# Side-chain changes in a minibinder against a bacterial thioesterase

The target, a bacterial thioesterase: MAFVSSFRHHVRSYELDPYGHVNNAVHMQWLEHGRSRLLQDKGFDFTNVEDRWGVRFVTASVKIDYKASLLLDDDVEVTTTVARFGRTSVTLQQQIVRRDPDGSRTLAGAGQCVIVFTDPTMTQPVPIPDGFKELYA

The starting binder, 86 residues long: GSPPYGATQEAYNFSHRGEAYVLFILYINGRIEFAAVVKASVVPSVNKPVEEFKRIPEARRLDVEEVRKYDEIDDVIEWVKEVIDQ

Computed backbone of the complex, before any changes:
Amino acid sequence: MAFVSSFRHHVRSYELDPYGHVNNAVHMQWLEHGRSRLLQDKGFDFTNVEDRWGVRFVTASVKIDYKASLLLDDDVEVTTTVARFGRTSVTLQQQIVRRDPDGSRTLAGAGQCVIVFTDPTMTQPVPIPDGFKELYA
Amino acid sequence: GSPPYGATQEAYNFSHRGEAYVLFILYINGRIEFAAVVKASVVPSVNKPVEEFKRIPEARRLDVEEVRKYDEIDDVIEWVKEVIDQ
């Protein structure tokens, strides 16, 4: 079973557009936070990853599917998993799921993000460091 | 703005002739509706909503009919590099 990083969030009024729906930029912020949580769950952040392995991350691509609208006071769960490892990259799969009061769940958004491992100047892709993949096995 | 139902947005970093660029593509119901390329110095992050990319005067809008001809993003990027060189 693959490791799943997750967090829950209660939608606030300041996250809404004038029509009462969660702004698409807010979806992107939640997904970005979820990617940081994936590291934090294993005791890392962007600083200590560099200290440990001499690497930095570059976001090579993002893809976001908007599936259903989100409204004030909705309860959401954002999940992040490793979908695959390449030689110098990791592909992350993410979901934003609304938890309805009746116990049902609705997929509200989906994301895919490709992160490339680089040298500290962020100009040269490098192989994934030994030990990194094992954090998420 | 609220996310449009059935929308997908994609953004890609790539390098060409020593410059970094961002390619942005918006799909509505699986069909490309908007595409643009801009130097990364103007938009340093791919994690930006479509409304922000549409407002960038430095962004070069791409002919979506040309983009639709390619099945693979790497082929789109190679075509975009040719567009940049023109």

The binder's first strand, Gly6 to Asn13, pairs through backbone hydrogen bonds with the target strand spanning Ala60 to Tyr66. The binder's N-terminal loop reaches target Asp17, Asn24 and Lys67, while a later loop meets the helix carrying target Met28 and Glu32. All structures and binding outcomes here are computed, not measured.

## Round 1: serine 2 to arginine

Binder Ser2 hydrogen-bonds to target Asp17 through backbone and side chain. Honestly, the arginine mutant looks like a wash in the prediction. Arg2 trades those bonds for packing on target His21, perhaps an even exchange. The starting design remains the running best.

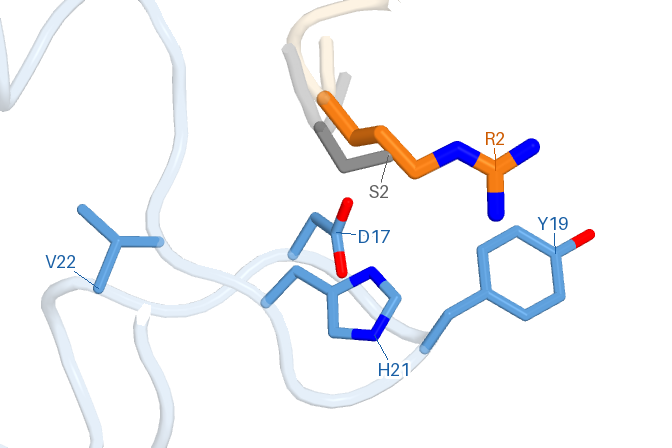
Serine 2 (gray) to arginine (orange), with target residues including Asp17 and His21 in blue. The close-ups each come from a single predicted structure, whose polar contacts are dashed; the description keeps to bonds found in a majority of the models.

## Round 2: threonine 8 to tryptophan, glutamine 9 to tyrosine

Binder Thr8 touches target Lys63 and hydrogen-bonds to Asp65; Gln9 pairs with the target's Ile64 backbone. Of the two designs, the better predicted binder is the running best, by far. The variant cannot be placed reliably on the target. Losing a small, strand-favoring threonine may contribute, but neither change is isolated.

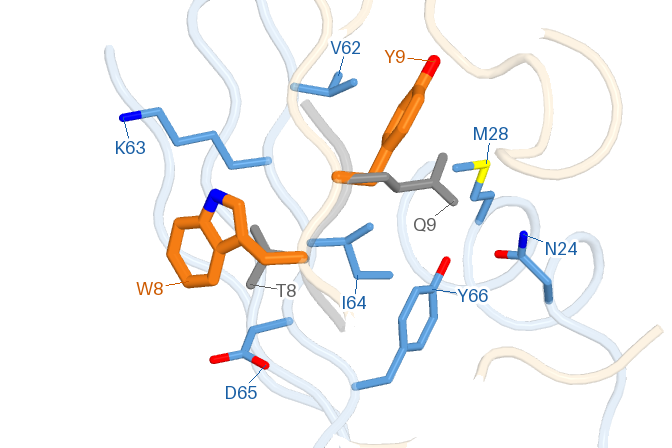
Threonine 8 to tryptophan and glutamine 9 to tyrosine, near target Lys63, Ile64 and Asp65.

## Round 3: glycine 1 to asparagine, alanine 7 to glutamine, glutamate 10 to glutamine, alanine 11 to tyrosine

Binder Gly1, Ala7 and Ala11 make backbone bonds with target Asn24, Tyr66 and Val62, respectively; Glu10 rests on target Lys63. Predicted engagement wanes sharply. Asn1 loses steady contact and Tyr11 meets target Met28, while binder Val46, Pro49 and Glu51 shed contacts. The ring may crowd them away, although the other changes could share the blame.

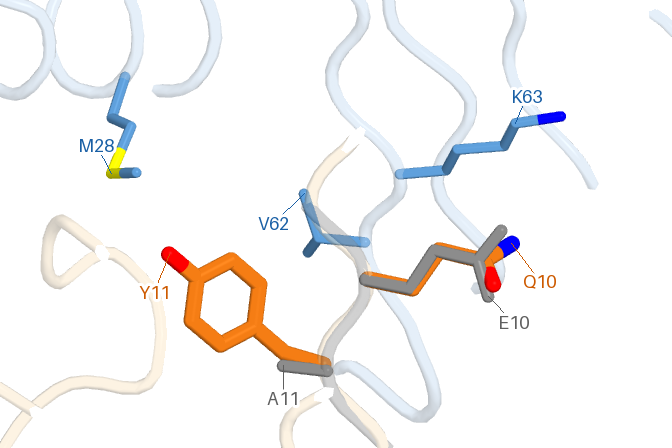
Alanine 11 to tyrosine and glutamate 10 to glutamine, near target Met28, Val62 and Lys63.

## Round 4: asparagine 13 to leucine

Binder Asn13 pairs with and packs against target Ala60, and hydrogen-bonds to the target's Thr59 backbone. The predicted consequence of leucine is that binding improves. Leu13 keeps the Ala60 contacts without the Thr59 bond, suggesting that its nonpolar surface or greater strand preference outweighs the loss. This becomes the running best.

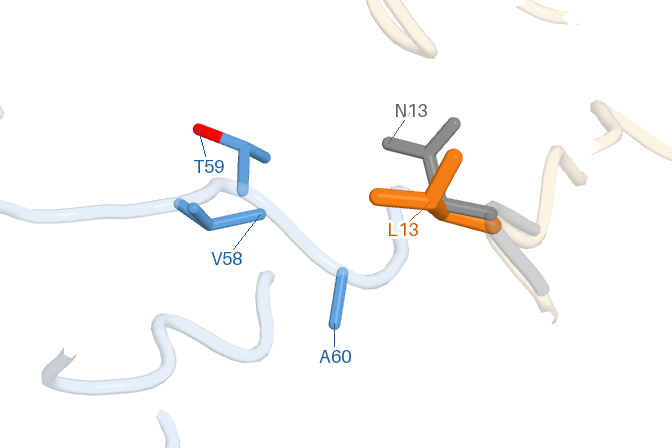
Asparagine 13 to leucine, beside target Val58, Thr59 and Ala60.

## Round 5: tyrosine 12 to isoleucine, valine 46 to alanine

Binder Tyr12 lies against target Ser61, and Val46 covers target Thr59, Ser61 and Val62. With these changes, the binder is predicted to grip worse. Ile12 still reaches Ser61, but Ala46 makes no steady contact, and binder Asn47 loses its bond to target Arg35. Alanine may be too short to anchor this loop.

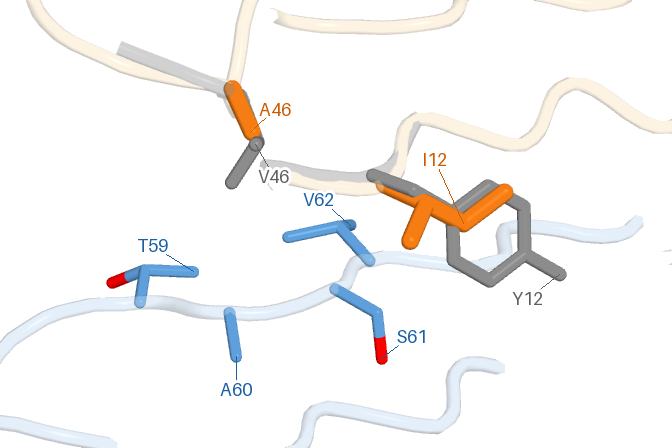
Tyrosine 12 to isoleucine and valine 46 to alanine, along target Thr59 to Val62.

## Round 6: tyrosine 5 to lysine, alanine 11 to histidine

Binder Tyr5 rests on target Lys67 and Ala68, and Ala11 pairs with target Val62. The computed result is a large loss relative to the running best. Lys5 only grazes the target. His11 contacts target Met28 while binder Pro49 leaves it, echoing Tyr11 and again suggesting too little room for a ring.

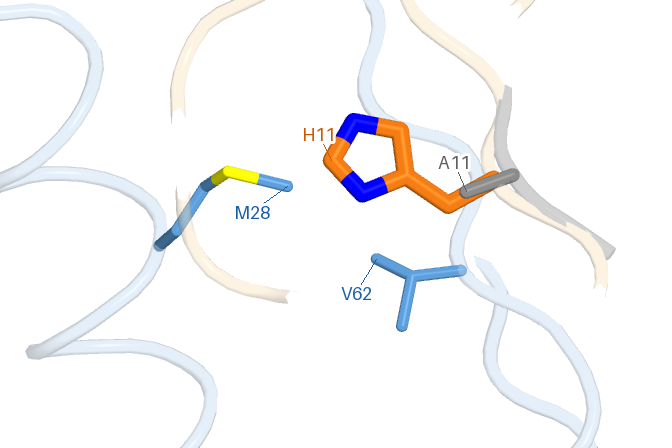
Alanine 11 to histidine, near target Met28 and Val62.

## Round 7: glycine 1 to methionine, asparagine 47 to tyrosine

Binder Gly1 hydrogen-bonds to target Asn23 and Asn24; Asn47 touches target Met28 and bonds to Glu32 and Arg35. In the model, this mutant looks like a step backward. Met1 keeps only the Asn24 bond, and Tyr47 turns to target Thr59 and Val62. Lost polar contacts at either position could be responsible.

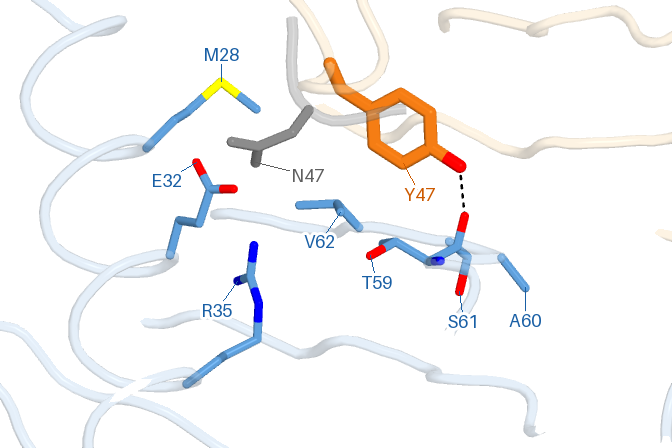
Asparagine 47 to tyrosine, among target Glu32, Arg35, Thr59 and Val62.

## Round 8: glutamate 10 to tryptophan

Binder Glu10 lies against target Lys63. Between the running best and this variant, the prediction prefers the running best. Trp10 still touches Lys63, so the likely cost is removing a negative charge beside the positive lysine.

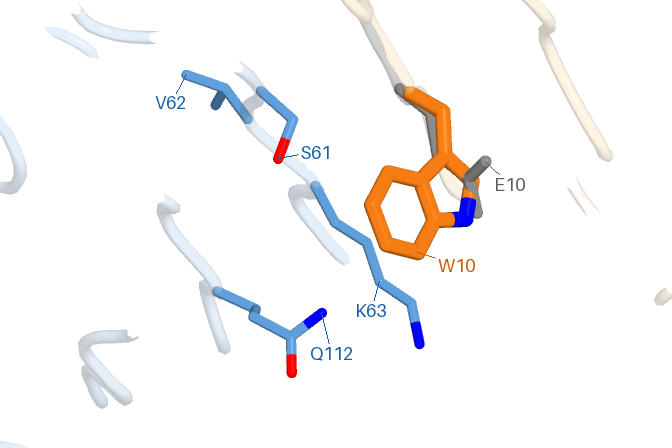
Glutamate 10 to tryptophan, near target Ser61, Lys63 and Gln112.

## Round 9: proline 3 to leucine

Binder Pro3 nestles against target Asn24, His27 and Tyr66. Predicted engagement persists essentially unchanged. Leu3 loses His27 but keeps the others, apparently an adequate nonpolar substitute. The running best retains proline.

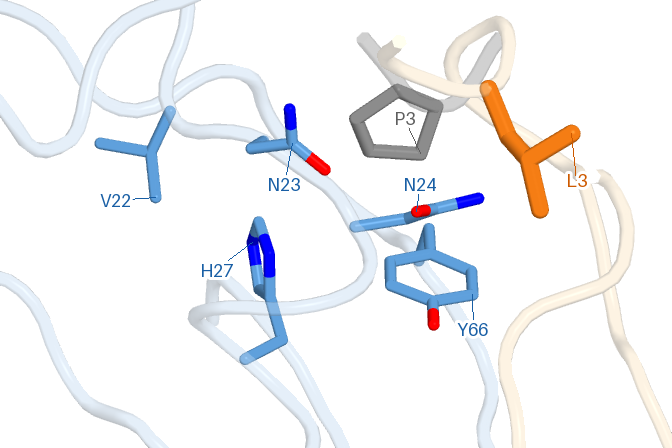
Proline 3 to leucine, beside target Asn24, His27 and Tyr66.

## Round 10: proline 3 to leucine, tyrosine 5 to proline

Binder Pro3 sits as before, and Tyr5 contacts target Lys67 and Ala68. For this pair, predicted binding improves. Leu3 touches target Asn24 and Tyr66, Pro5 preserves the tyrosine's contacts, and binder Ala7 gains packing on target Tyr66. Since leucine alone is neutral, Pro5 probably makes the difference, perhaps by stiffening the approach to the strand. Both changes carry forward.

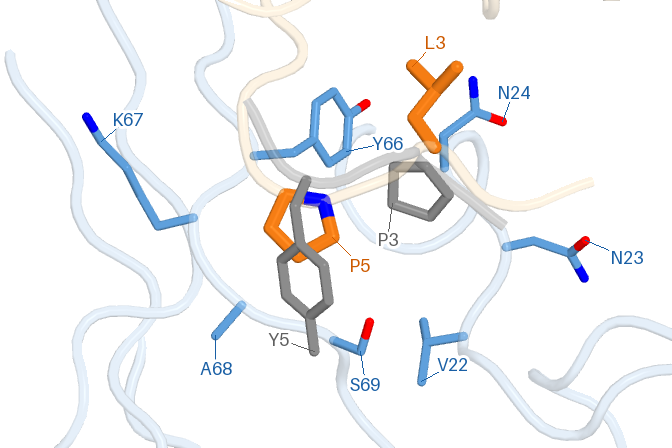
Proline 3 to leucine and tyrosine 5 to proline, near target Asn24, Tyr66, Lys67 and Ala68.

## Round 11: glutamine 9 to tyrosine

Binder Gln9 pairs with target Ile64 and now touches Tyr66. With tyrosine, the modelled grip is worse. Tyr9 keeps the backbone bond and packs against target Met28, Val62 and Ile64, but packing lapses between binder Thr8 and target Asp65, and between binder Asn47 and target Met28. In these surroundings, accommodating the ring may cost more than it returns.

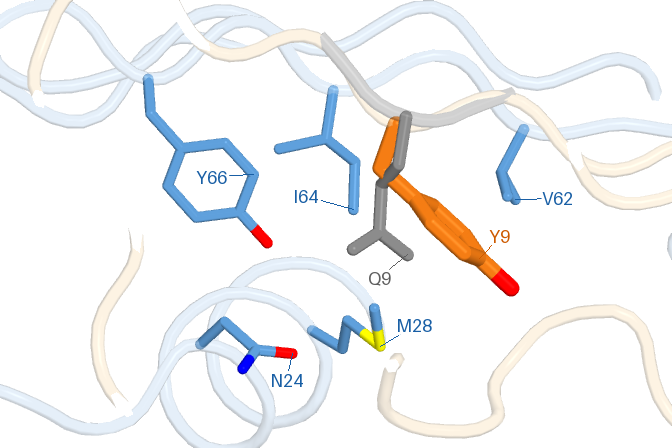
Glutamine 9 to tyrosine, among target Met28, Val62, Ile64 and Tyr66.

## Round 12: glutamate 51 to aspartate

Glu51, in the binder's first helix, hydrogen-bonds to target Asn24. The predicted result is parity with the running best, which stays. The shorter Asp51 makes no steady contact, while binder Gln9 gains a bond to target Tyr66. The lost bond may be dispensable or compensated.

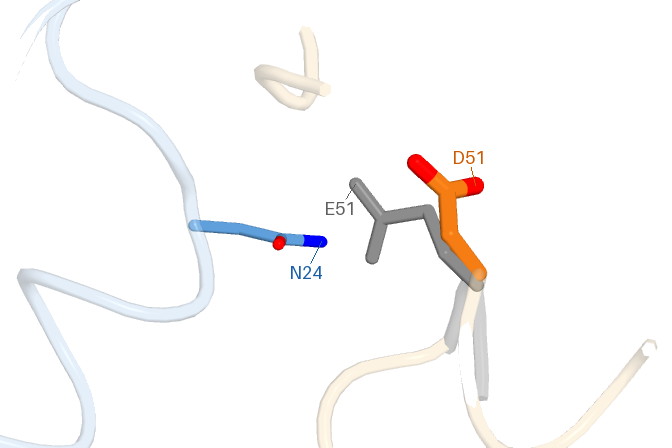
Glutamate 51 to aspartate, near target Asn24.

## Round 13: leucine 13 to tyrosine, proline 49 to isoleucine

Binder Leu13 sits on target Ala60, and Pro49 on target Ala25 and Met28. This mutant looks like a predicted setback. Tyr13 adds packing on target Thr59, but Ile49 disengages and binder Val46 loses target Thr59 and Ser61. Despite new contacts elsewhere, either change may unsettle the loop holding Val46.

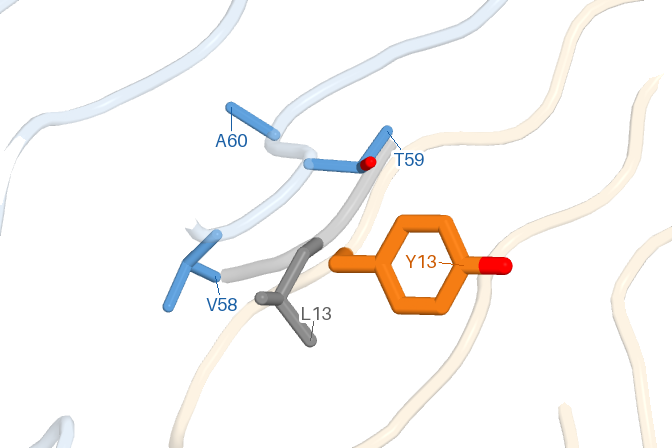
Leucine 13 to tyrosine, beside target Val58, Thr59 and Ala60.

## Round 14: glutamine 9 to leucine

Binder Gln9 contacts target Ile64 and Tyr66. Of the two designs, the running best is expected to bind better. Leu9 packs against target Met28, Ile64 and Tyr66, while other binder residues both gain and lose contacts. These shifts offer no clear explanation.

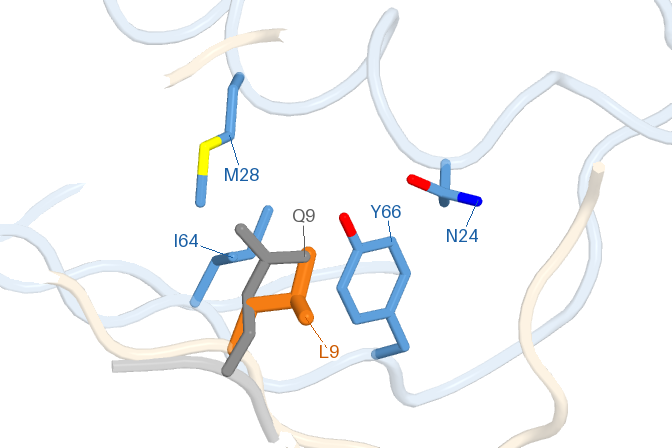
Glutamine 9 to leucine, among target Met28, Ile64 and Tyr66.

## Round 15: alanine 11 to serine, valine 46 to isoleucine, asparagine 47 to glutamate, glutamate 51 to aspartate

Binder Ala11 and Val46 meet the target strand, Asn47 bonds to target Glu32 and Arg35, and Glu51 to target Asn24. Computed engagement stays about level, and nothing carries forward. Ser11 keeps the backbone pairing, Ile46 adds target Ala60, Glu47 forms a salt bridge with target Arg35, and Asp51 loses contact. These modest changes in size may each be tolerated, or their effects may cancel.

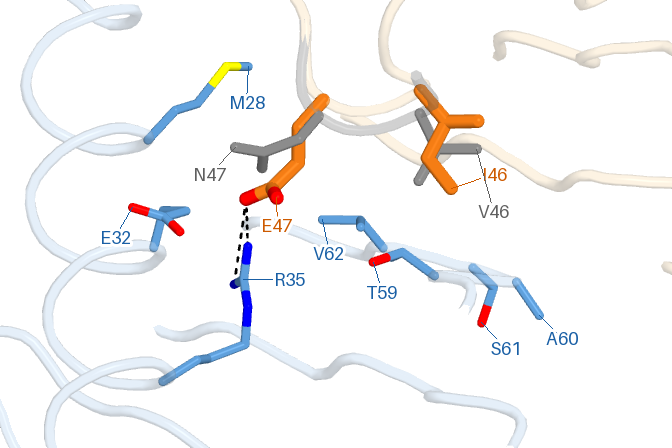
Valine 46 to isoleucine and asparagine 47 to glutamate, near target Arg35 and Thr59 to Val62.

## Round 16: valine 46 to leucine

Binder Val46 covers target Thr59, Ser61 and Val62. After the change to leucine, predicted binding holds. Leu46 covers the same residues, suggesting that either branched side chain fills this patch. The running best keeps valine.

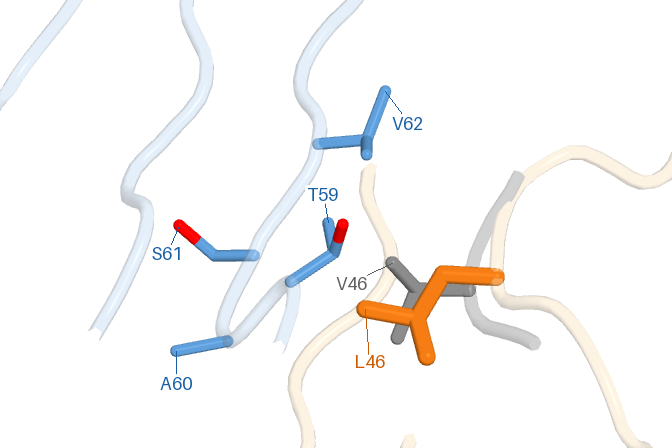
Valine 46 to leucine, against target Thr59, Ser61 and Val62.

## Round 17: glutamine 9 to tyrosine, lysine 48 to valine, glutamate 51 to aspartate, phenylalanine 53 to valine

Binder Gln9 contacts target Ile64 and Tyr66, Lys48 brushes target Met28, Glu51 bonds to target Asn24, and Phe53 has no steady target contact. With these changes, the binder is predicted to grip better, and all carry forward.

Tyr9 keeps its backbone bond and packs against target Met28, while Val48, Asp51 and Val53 touch the target little or not at all. Binder Asn47 loses its bond to target Glu32. Because Tyr9 alone is unfavorable and Asp51 alone neutral, the gain appears to need the valines or the combination. They might help the binder accommodate the ring, but the contacts do not settle this.

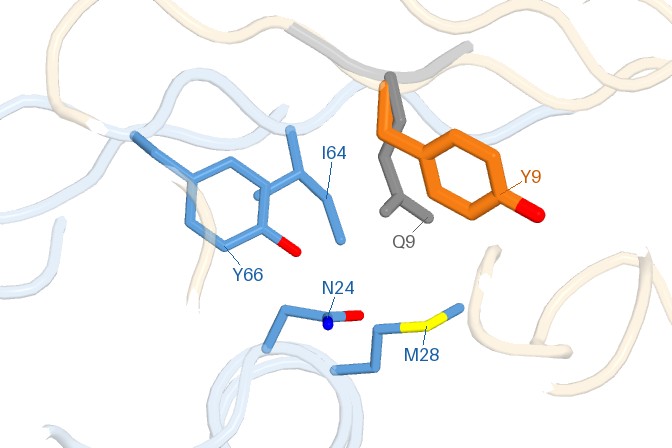
Glutamine 9 to tyrosine, near target Asn24, Met28, Ile64 and Tyr66.

## The overall best and what the target wants

The round 17 variant ranks highest, with predicted binding far better than the start. It carries Leu3, Pro5, Tyr9, Leu13, Val48, Asp51 and Val53.

Its sequence: GSLPPGATYEAYLFSHRGEAYVLFILYINGRIEFAAVVKASVVPSVNVPVDEVKRIPEARRLDVEEVRKYDEIDDVIEWVKEVIDQ

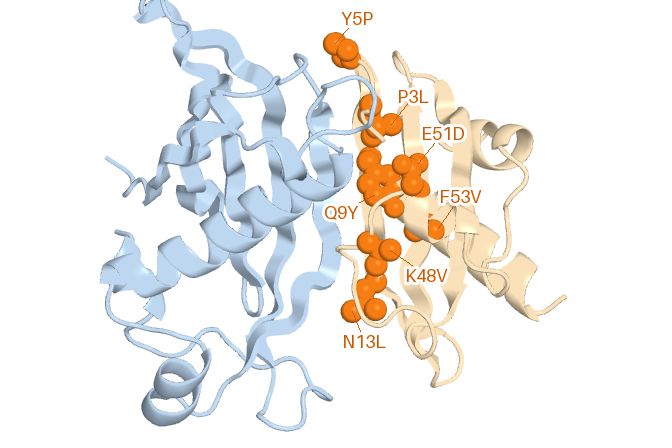
The final complex, target in pale blue and binder in pale orange, with side chains that differ from the start as orange spheres.

The predictions favor a binder whose residues 6 to 13 pair with the target's Ala60 to Tyr66 strand. Along it, they prefer leucine at 13 against target Ala60, glutamate at 10 beside target Lys63, and a small residue at 11.

In the binder's loops, they favor proline at 5 alongside Leu3, and accept valine, leucine or isoleucine at 46. The better-ranked designs also keep a polar residue at 47 within reach of target Arg35, and Pro49 against target Ala25 and Met28.

The predictions argue against tryptophan at 10 and, from combined changes only, against rings at 8, 11, 13 or 47 and alanine at 46. Extra packing at position 9 is not enough: leucine and tyrosine each lower predicted binding alone, and tyrosine is favored only together with the changes at 48, 51 and 53.